The target is sodium/calcium exchanger regulatory protein 1-like, from Branchiostoma.

Target sequence: MAGNNIAGKWKLHHNEGFEEFLEEMGAPYLARKAVGKSHPTQEIVINGDHVTIKFISMLMTREINFTIGQEFETEWSGQKNKAMARWEDGKLVMTETGARGKSTTSRYVDEDGMLQMVITSPKGLVCKRVFKKK

Starting nanobody, numbered sequentially along the chain: QVQLQESGGGLVQAGGSLRLSCAASRSISSSYIRNWYRQPPGMQRELVATIAVSDITAYADSVKGRFTISRDRARNTVYLQMNSLKPEDTGVYYCNAMTLLSPGAGVRHYWGQGTQVTVSS

Predicted starting complex, target first:
Amino acid sequence: MAGNNIAGKWKLHHNEGFEEFLEEMGAPYLARKAVGKSHPTQEIVINGDHVTIKFISMLMTREINFTIGQEFETEWSGQKNKAMARWEDGKLVMTETGARGKSTTSRYVDEDGMLQMVITSPKGLVCKRVFKKK
Amino acid sequence: QVQLQESGGGLVQAGGSLRLSCAASRSISSSYIRNWYRQPPGMQRELVATIAVSDITAYADSVKGRFTISRDRARNTVYLQMNSLKPEDTGVYYCNAMTLLSPGAGVRHYWGQGTQVTVSS
Repeated sequence: MAGNNIAGKWKLHHNEGFEEFLEEMGAPYLARKAVGKSHPTQEIVINGDHVTIKFISMLMTREINFTIGQEFETEWSGQKNKAMARWEDGKLVMTETGARGKSTTSRYVDEDGMLQMVITSPKGLVCKRVFKKK
Repeated sequence: QVQLQESGGGLVQAGGSLRLSCAASRSISSSYIRNWYRQPPGMQRELVATIAVSDITAYADSVKGRFTISRDRARNTVYLQMNSLKPEDTGVYYCNAMTLLSPGAGVRHYWGQGTQVTVSS
């Protein structure tokens, strides 16, 4: 699969549209300023169709395990959402449906070797988080 | 069942100091963002200080340089050291814990019941 190059340990390099994204989610402005200074890490392990993503950020630490093409549950502070991930055009595309609607997270490595993590909110706001290989 | 409990409020003269504490129950993860808000008499509640998971802090301009937020992770307790207090700092101070529910669902807040701070001339 074309997406195996997203595996590895990644550290946040920069964000695009992240403060606006956090505002839409309801984060107060001081929290947005504090989070904006953080450099979370992302660890991605791919074994065949089985994927593990560990994400360490200012708002949470999460690990998710899933199989490509099979519905799974995510949990966010006790709230469960339904999710599914597929390979689409060399990108790992995860759709997550919760109480307020559907969000999509796309992961791929660009031509400069940077991991792009593109999040689209239920309202259509797009946030890009760009990670560098550790 | 109380998840966040403030203490340390009281009456103090202008120029004085107070230290507020906010103890959290185990149901409030140590990885949550912790905040202090205040509500002056007859006014809306306003955010004054934030401490994030990595201990990065941020402050409202009105308190910057005078207030310091800090955390004791072992006790799941957050503090607000308030120095050089002014009558304008009078109000009910609330601690708050905050976490993300999902990218599309927003954030969840937990609130304490508040502690009164009164700064007299």

Every structure and effect on binding here is a computational prediction, not a measurement.

## Design 1

Q: With S to V at position 31 and G to Y at position 106, is the nanobody a weaker or stronger partner than the starting reference?

A: Much weaker, the prediction suggests. Binder S31 in CDR1 only grazes target M58 and L59, and G106 in CDR3 grazes target M25. With the larger side chains, no reliable binding arrangement emerges. Crowding is possible, but neither mutation can be singled out. The reference stands.

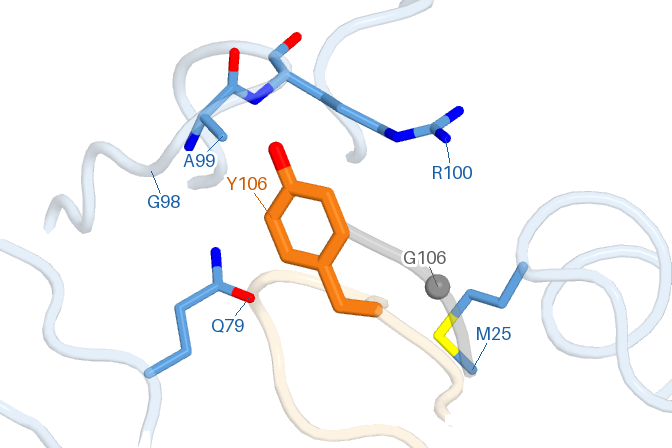
G to Y at position 106 near target M25 and R100, with the variant laid onto the earlier pose (old side chain gray, new orange, target blue). Dashes in these pictures mark polar contacts in a single prediction; the text follows the consensus of the predictions, so the two can differ.

## Design 2

Q: What verdict describes the predicted binding consequence of A to D at position 105?

A: Improvement. This CDR3 alanine hardly reaches target Q79 and R100. Aspartate rests against target Q79 and G98 and hydrogen-bonds to N81 and the A99 backbone. Its polar tip probably anchors the loop, outweighing lost contacts such as those of binder L100 with target M25 and L59. This becomes the reference.

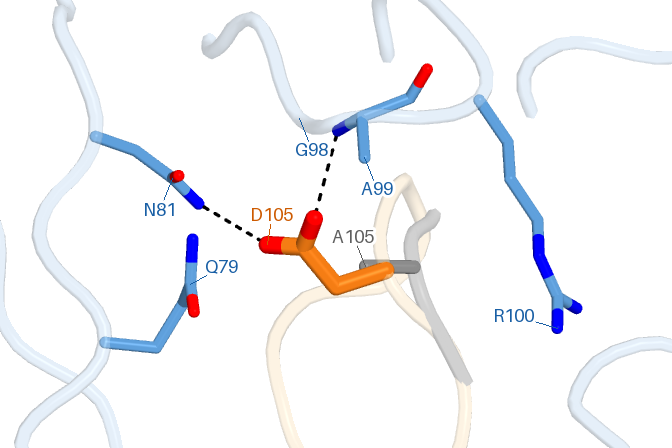
A to D at position 105, with target Q79, N81 and A99.

## Design 3

Q: I'm curious: does P to K at position 103 leave the target bound more firmly than the reference does?

A: No, far less firmly, by prediction. This CDR3 proline nestles against target F21, S103 and I119, whereas the lysine variant has no dependable pose. A long, charged side chain probably suits this largely nonpolar spot poorly, and the loop also loses proline's rigidity. Proline stays.

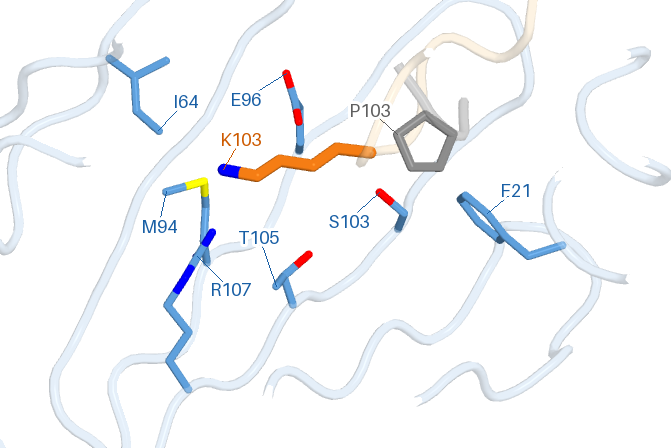
P to K at position 103, with target F21, E96 and S103.

## Design 4

Q: How is affinity affected by M to L at position 98, T to L at position 99 and G to V at position 104?

A: Predicted affinity increases. Within CDR3, L98 keeps methionine's contact with target P28 but loses A27 and A31. L99 trades a hydrogen bond to target S77 for contact with W76. V104 keeps glycine's backbone hydrogen bonds to target A99 and R100 while adding contact with E96, T97, G98, K102 and S103. Filling that space plausibly helps, though the mutations are not tested separately. All three enter the reference.

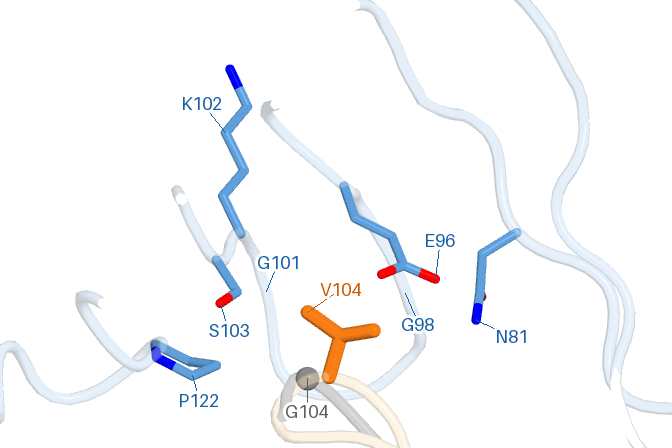
G to V at position 104, with target E96, G98, K102 and S103.

## Design 5

Q: Would S to T at position 54 strengthen the binder's grip?

A: No, predicted binding stays roughly where it was. This CDR2 serine has no consistent target contact, and threonine merely brushes target S38 and M58, so the added methyl seems to have little to do. A backbone hydrogen bond from binder L100 to target R62 appears without evident benefit. The reference is unchanged.

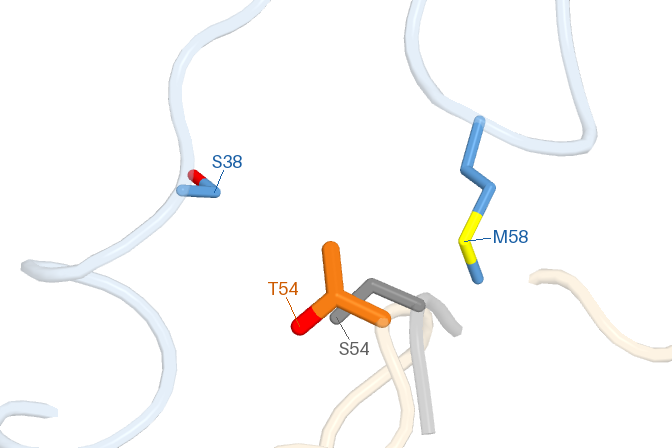
S to T at position 54, with target S38 and M58.

## Design 6

Q: Do I to M at position 33 and V to F at position 104 make a weaker or stronger partner?

A: Much weaker, according to the prediction. In the reference, CDR1's I33 touches target A31, and V104 sits among target E96 to S103. The variant yields no trustworthy complex. An aromatic ring may overfill valine's space, although methionine could also contribute. Neither is kept.

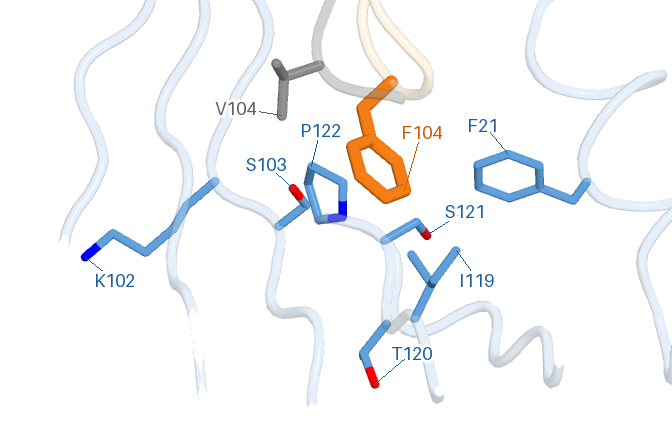
V to F at position 104, with target F21, K102, S103 and P122.

## Design 7

Q: What is the predicted binding consequence of V to I at position 104?

A: Decline. Isoleucine keeps valine's neighbours and also reaches target N81 and P122. However, its backbone hydrogen bond to target A99 disappears, as does the bond from binder D105 to that residue. The extra carbon seems to nudge the loop out of alignment, so more contact need not mean a better fit. Valine stays.

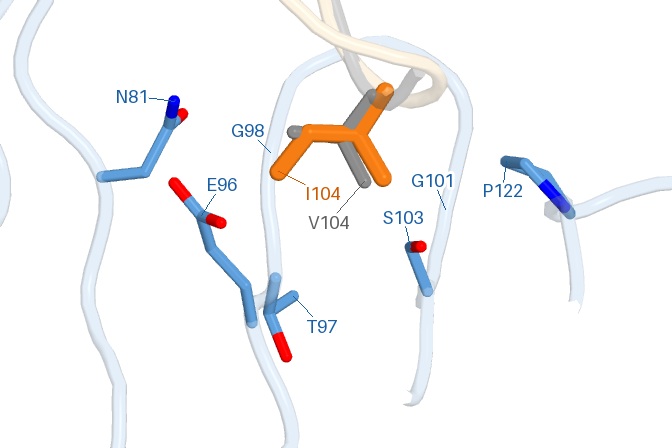
V to I at position 104, with target N81, E96, G98 and P122.

## Design 8

Q: With V to G at position 53 and S to G at position 102, is the target held more firmly?

A: Yes, more firmly, as modelled. Position 53 in CDR2 only skims target L59 before, and M58 and L59 after. Position 102 in CDR3 remains lightly engaged near target M25. The larger changes lie nearby: binder L100 gains contact with target M25 and a backbone hydrogen bond to S77, while binder L99 shifts from W76 to S77 and R108 loses its bond there. Glycine may let the loops settle better. Both mutations join the reference.

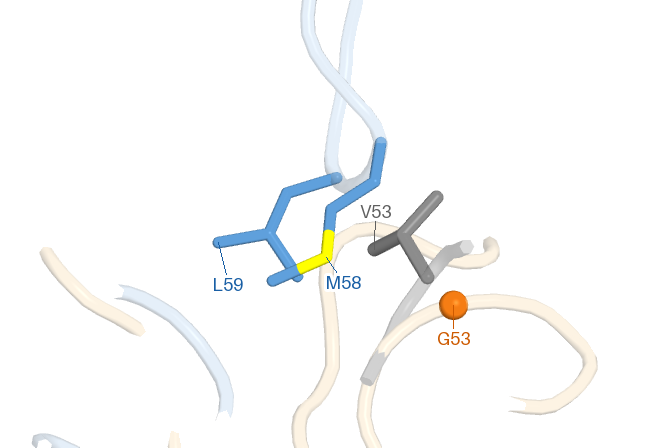
V to G at position 53, with target M58 and L59.

## Design 9

Q: What happens to affinity with S to N at position 31, G to S at position 53 and G to S at position 102?

A: Predicted affinity decreases. N31 exchanges serine's backbone hydrogen bond with target L59 for contact with W76 and a bond to S77. Both new serines touch the target only lightly. Binder I33 loses target L59, and L100 loses M25 and its S77 bond, perhaps because serine returns at 102. The reference holds.

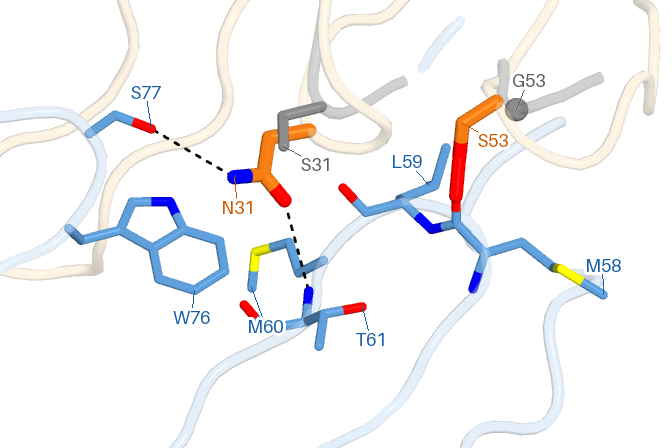
S to N at position 31 and G to S at position 53, with target M58, L59, W76 and S77.

## Design 10

Q: Would G to T at position 53 and L to F at position 100 tighten the grip?

A: No, the predicted grip weakens. T53, like glycine, stays marginal near target L59. F100 keeps leucine's contact with target M25 and backbone bond to S77, and adds W76. Yet binder V104 loses target T97 and its backbone bond with A99, suggesting that added bulk displaces the loop's tip. Neither is adopted.

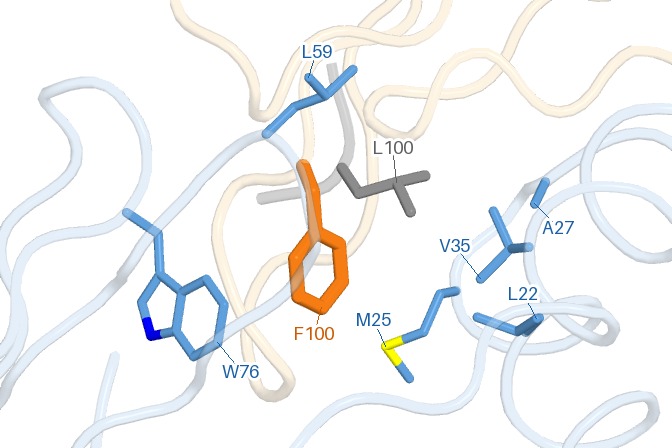
L to F at position 100, with target M25, L59 and W76.

## Design 11

Q: Is the variant with Y to L at position 59 and L to F at position 101 a weaker or stronger partner?

A: Weaker, it appears from the prediction. Position 59 in CDR2 just brushes target L30 with either residue. In CDR3, F101 keeps leucine's contact with target Q79 and adds S77. These contacts do not explain the decline. The reference remains.

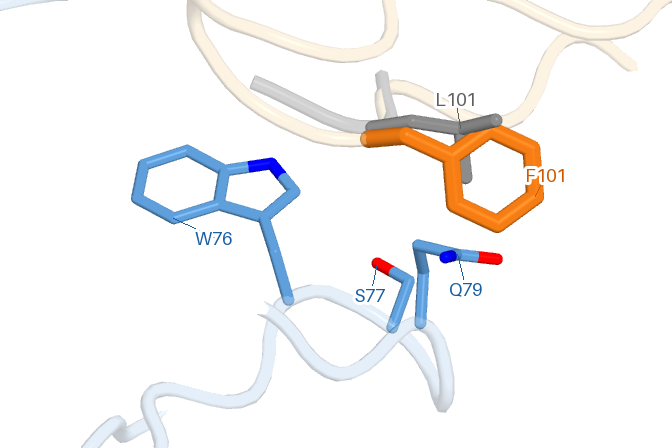
L to F at position 101, with target W76, S77 and Q79.

## Design 12

Q: What word sums up the predicted binding consequence of L to I at position 101, D to N at position 105 and G to N at position 106?

A: Decline, and a steep one. I101 leaves target Q79 for M60 and R62. N105 bonds to target R62, abandoning aspartate's partners Q79, N81 and A99. N106 presses against target M25, which glycine only grazed, while binder L100 loses M25 and S77. CDR3 appears to have slipped from its site, with no single mutation clearly responsible. None is kept.

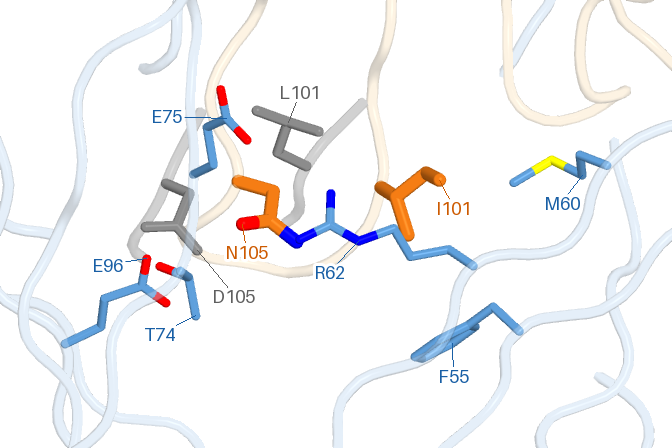
D to N at position 105 and L to I at position 101 near target M60 and R62, with the old binder laid onto the new pose.

## Design 13

Q: I wonder, do L to R at position 99 and G to S at position 102 leave the target more firmly bound?

A: No, much less firmly in the prediction. R99 hydrogen-bonds to target S77, where leucine simply rested, and S102 makes only glancing contacts. Binder L100 moves from target M25 to V35 and loses its S77 bond, while L101 loses Q79. The new bond apparently cannot compensate for this rearrangement. The reference stands.

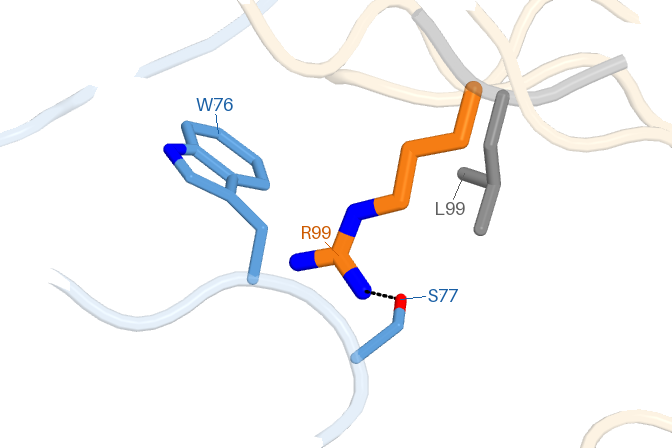
L to R at position 99, with target W76 and S77.

## Design 14

Q: How do G to S at position 102 and D to Q at position 105 affect affinity?

A: Predicted affinity falls sharply. S102 leans on target W76, while binder P103 loses that contact. The longer, neutral Q105 still bonds to target N81 but gives up Q79 and the A99 backbone. Binder L100 loses target M25 and S77, as in every design restoring serine at 102, which hints that glycine supports this arrangement. Neither mutation is retained.

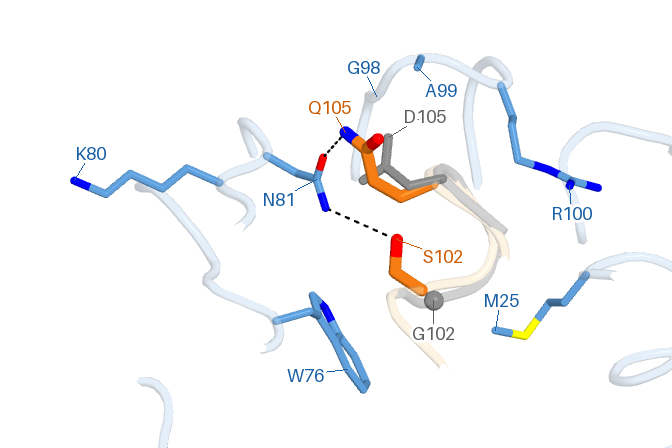
D to Q at position 105 and G to S at position 102, with target M25, W76, N81 and A99.

## Design 15

Q: Would L to F at position 100, L to G at position 101 and V to I at position 104 strengthen the grip?

A: No, they are predicted to weaken it. F100 extends beyond target M25 to L22, A27, V35 and L59, a chemically suitable nonpolar patch. But G101 surrenders target Q79, and I104 lacks valine's backbone bonds to A99 and R100. Binder D105 also loses its A99 bond, echoing design 7. The reference is unchanged.

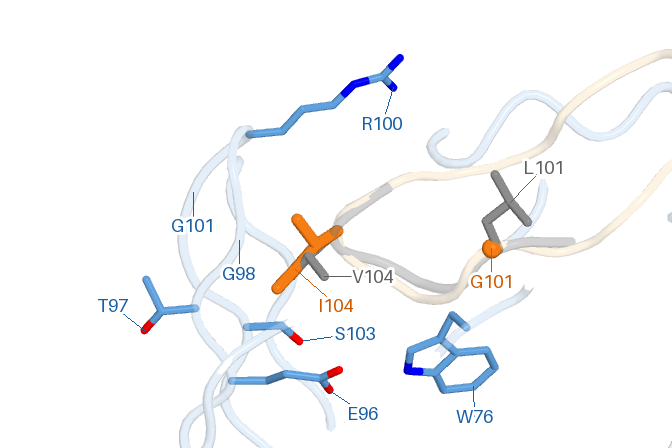
V to I at position 104 and L to G at position 101, with target W76, E96 and R100.

## Design 16

Q: Do S to N at position 31, A to L at position 52 and D to S at position 105 make a weaker or stronger partner?

A: Apparently neither, as computed. N31 trades the backbone bond with target L59 for contact with M60 and a bond to S77. In CDR2, L52 reaches target A34, V35 and L59, where alanine touched M58. S105 retains target Q79 and N81 but loses A99, and binder L100 loses its S77 bond. Gains and losses may cancel, and the reference stays.

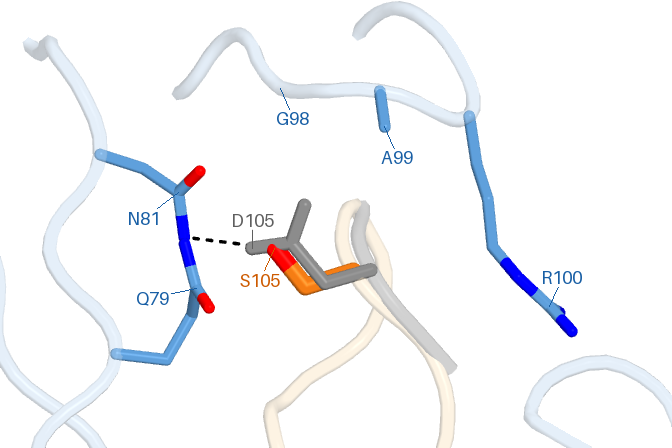
D to S at position 105, with target Q79, N81 and A99.

## What the target wants

Design 8 is the best overall, predicted to bind far better than the start. It carries G53, L98, L99, G102, V104 and D105.

Final sequence: QVQLQESGGGLVQAGGSLRLSCAASRSISSSYIRNWYRQPPGMQRELVATIAGSDITAYADSVKGRFTISRDRARNTVYLQMNSLKPEDTGVYYCNALLLLGPVDGVRHYWGQGTQVTVSS

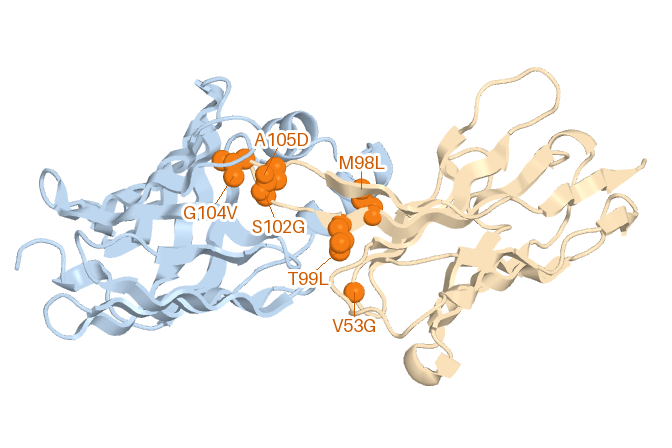
The final complex, with the target pale blue, the binder pale orange and side chains that differ from the start as orange spheres.

The predictions favor a closely fitted CDR3. Binder P103 supplies a compact nonpolar ring against target F21 and W76. Position 104 suits valine, which fills space while preserving backbone bonds to target A99 and R100. Position 105 suits a short polar side chain bonding to target N81: aspartate also reaches A99, though serine is tolerated alongside other mutations. The favored designs pair leucines at 98 to 101, against target P28, S77, M25 and Q79, with glycines at 53 and 102.

Outside CDR3, binder S30 and S31 hydrogen-bond to the backbone of target L59. Binder I33, L47, T50, A52, I56 and A58 provide a largely nonpolar surface for target P28, L30, A31, A34, M58 and L59.

The predictions argue against lysine at 103 and anything larger than valine at 104. Less certainly, since these come only in combinations, they disfavor arginine at 99, phenylalanine at 100 or 101, serine at 102, amides at 105 and larger residues at 106. Added contacts seem to count for little when they pull CDR3 away from its hydrogen bonds.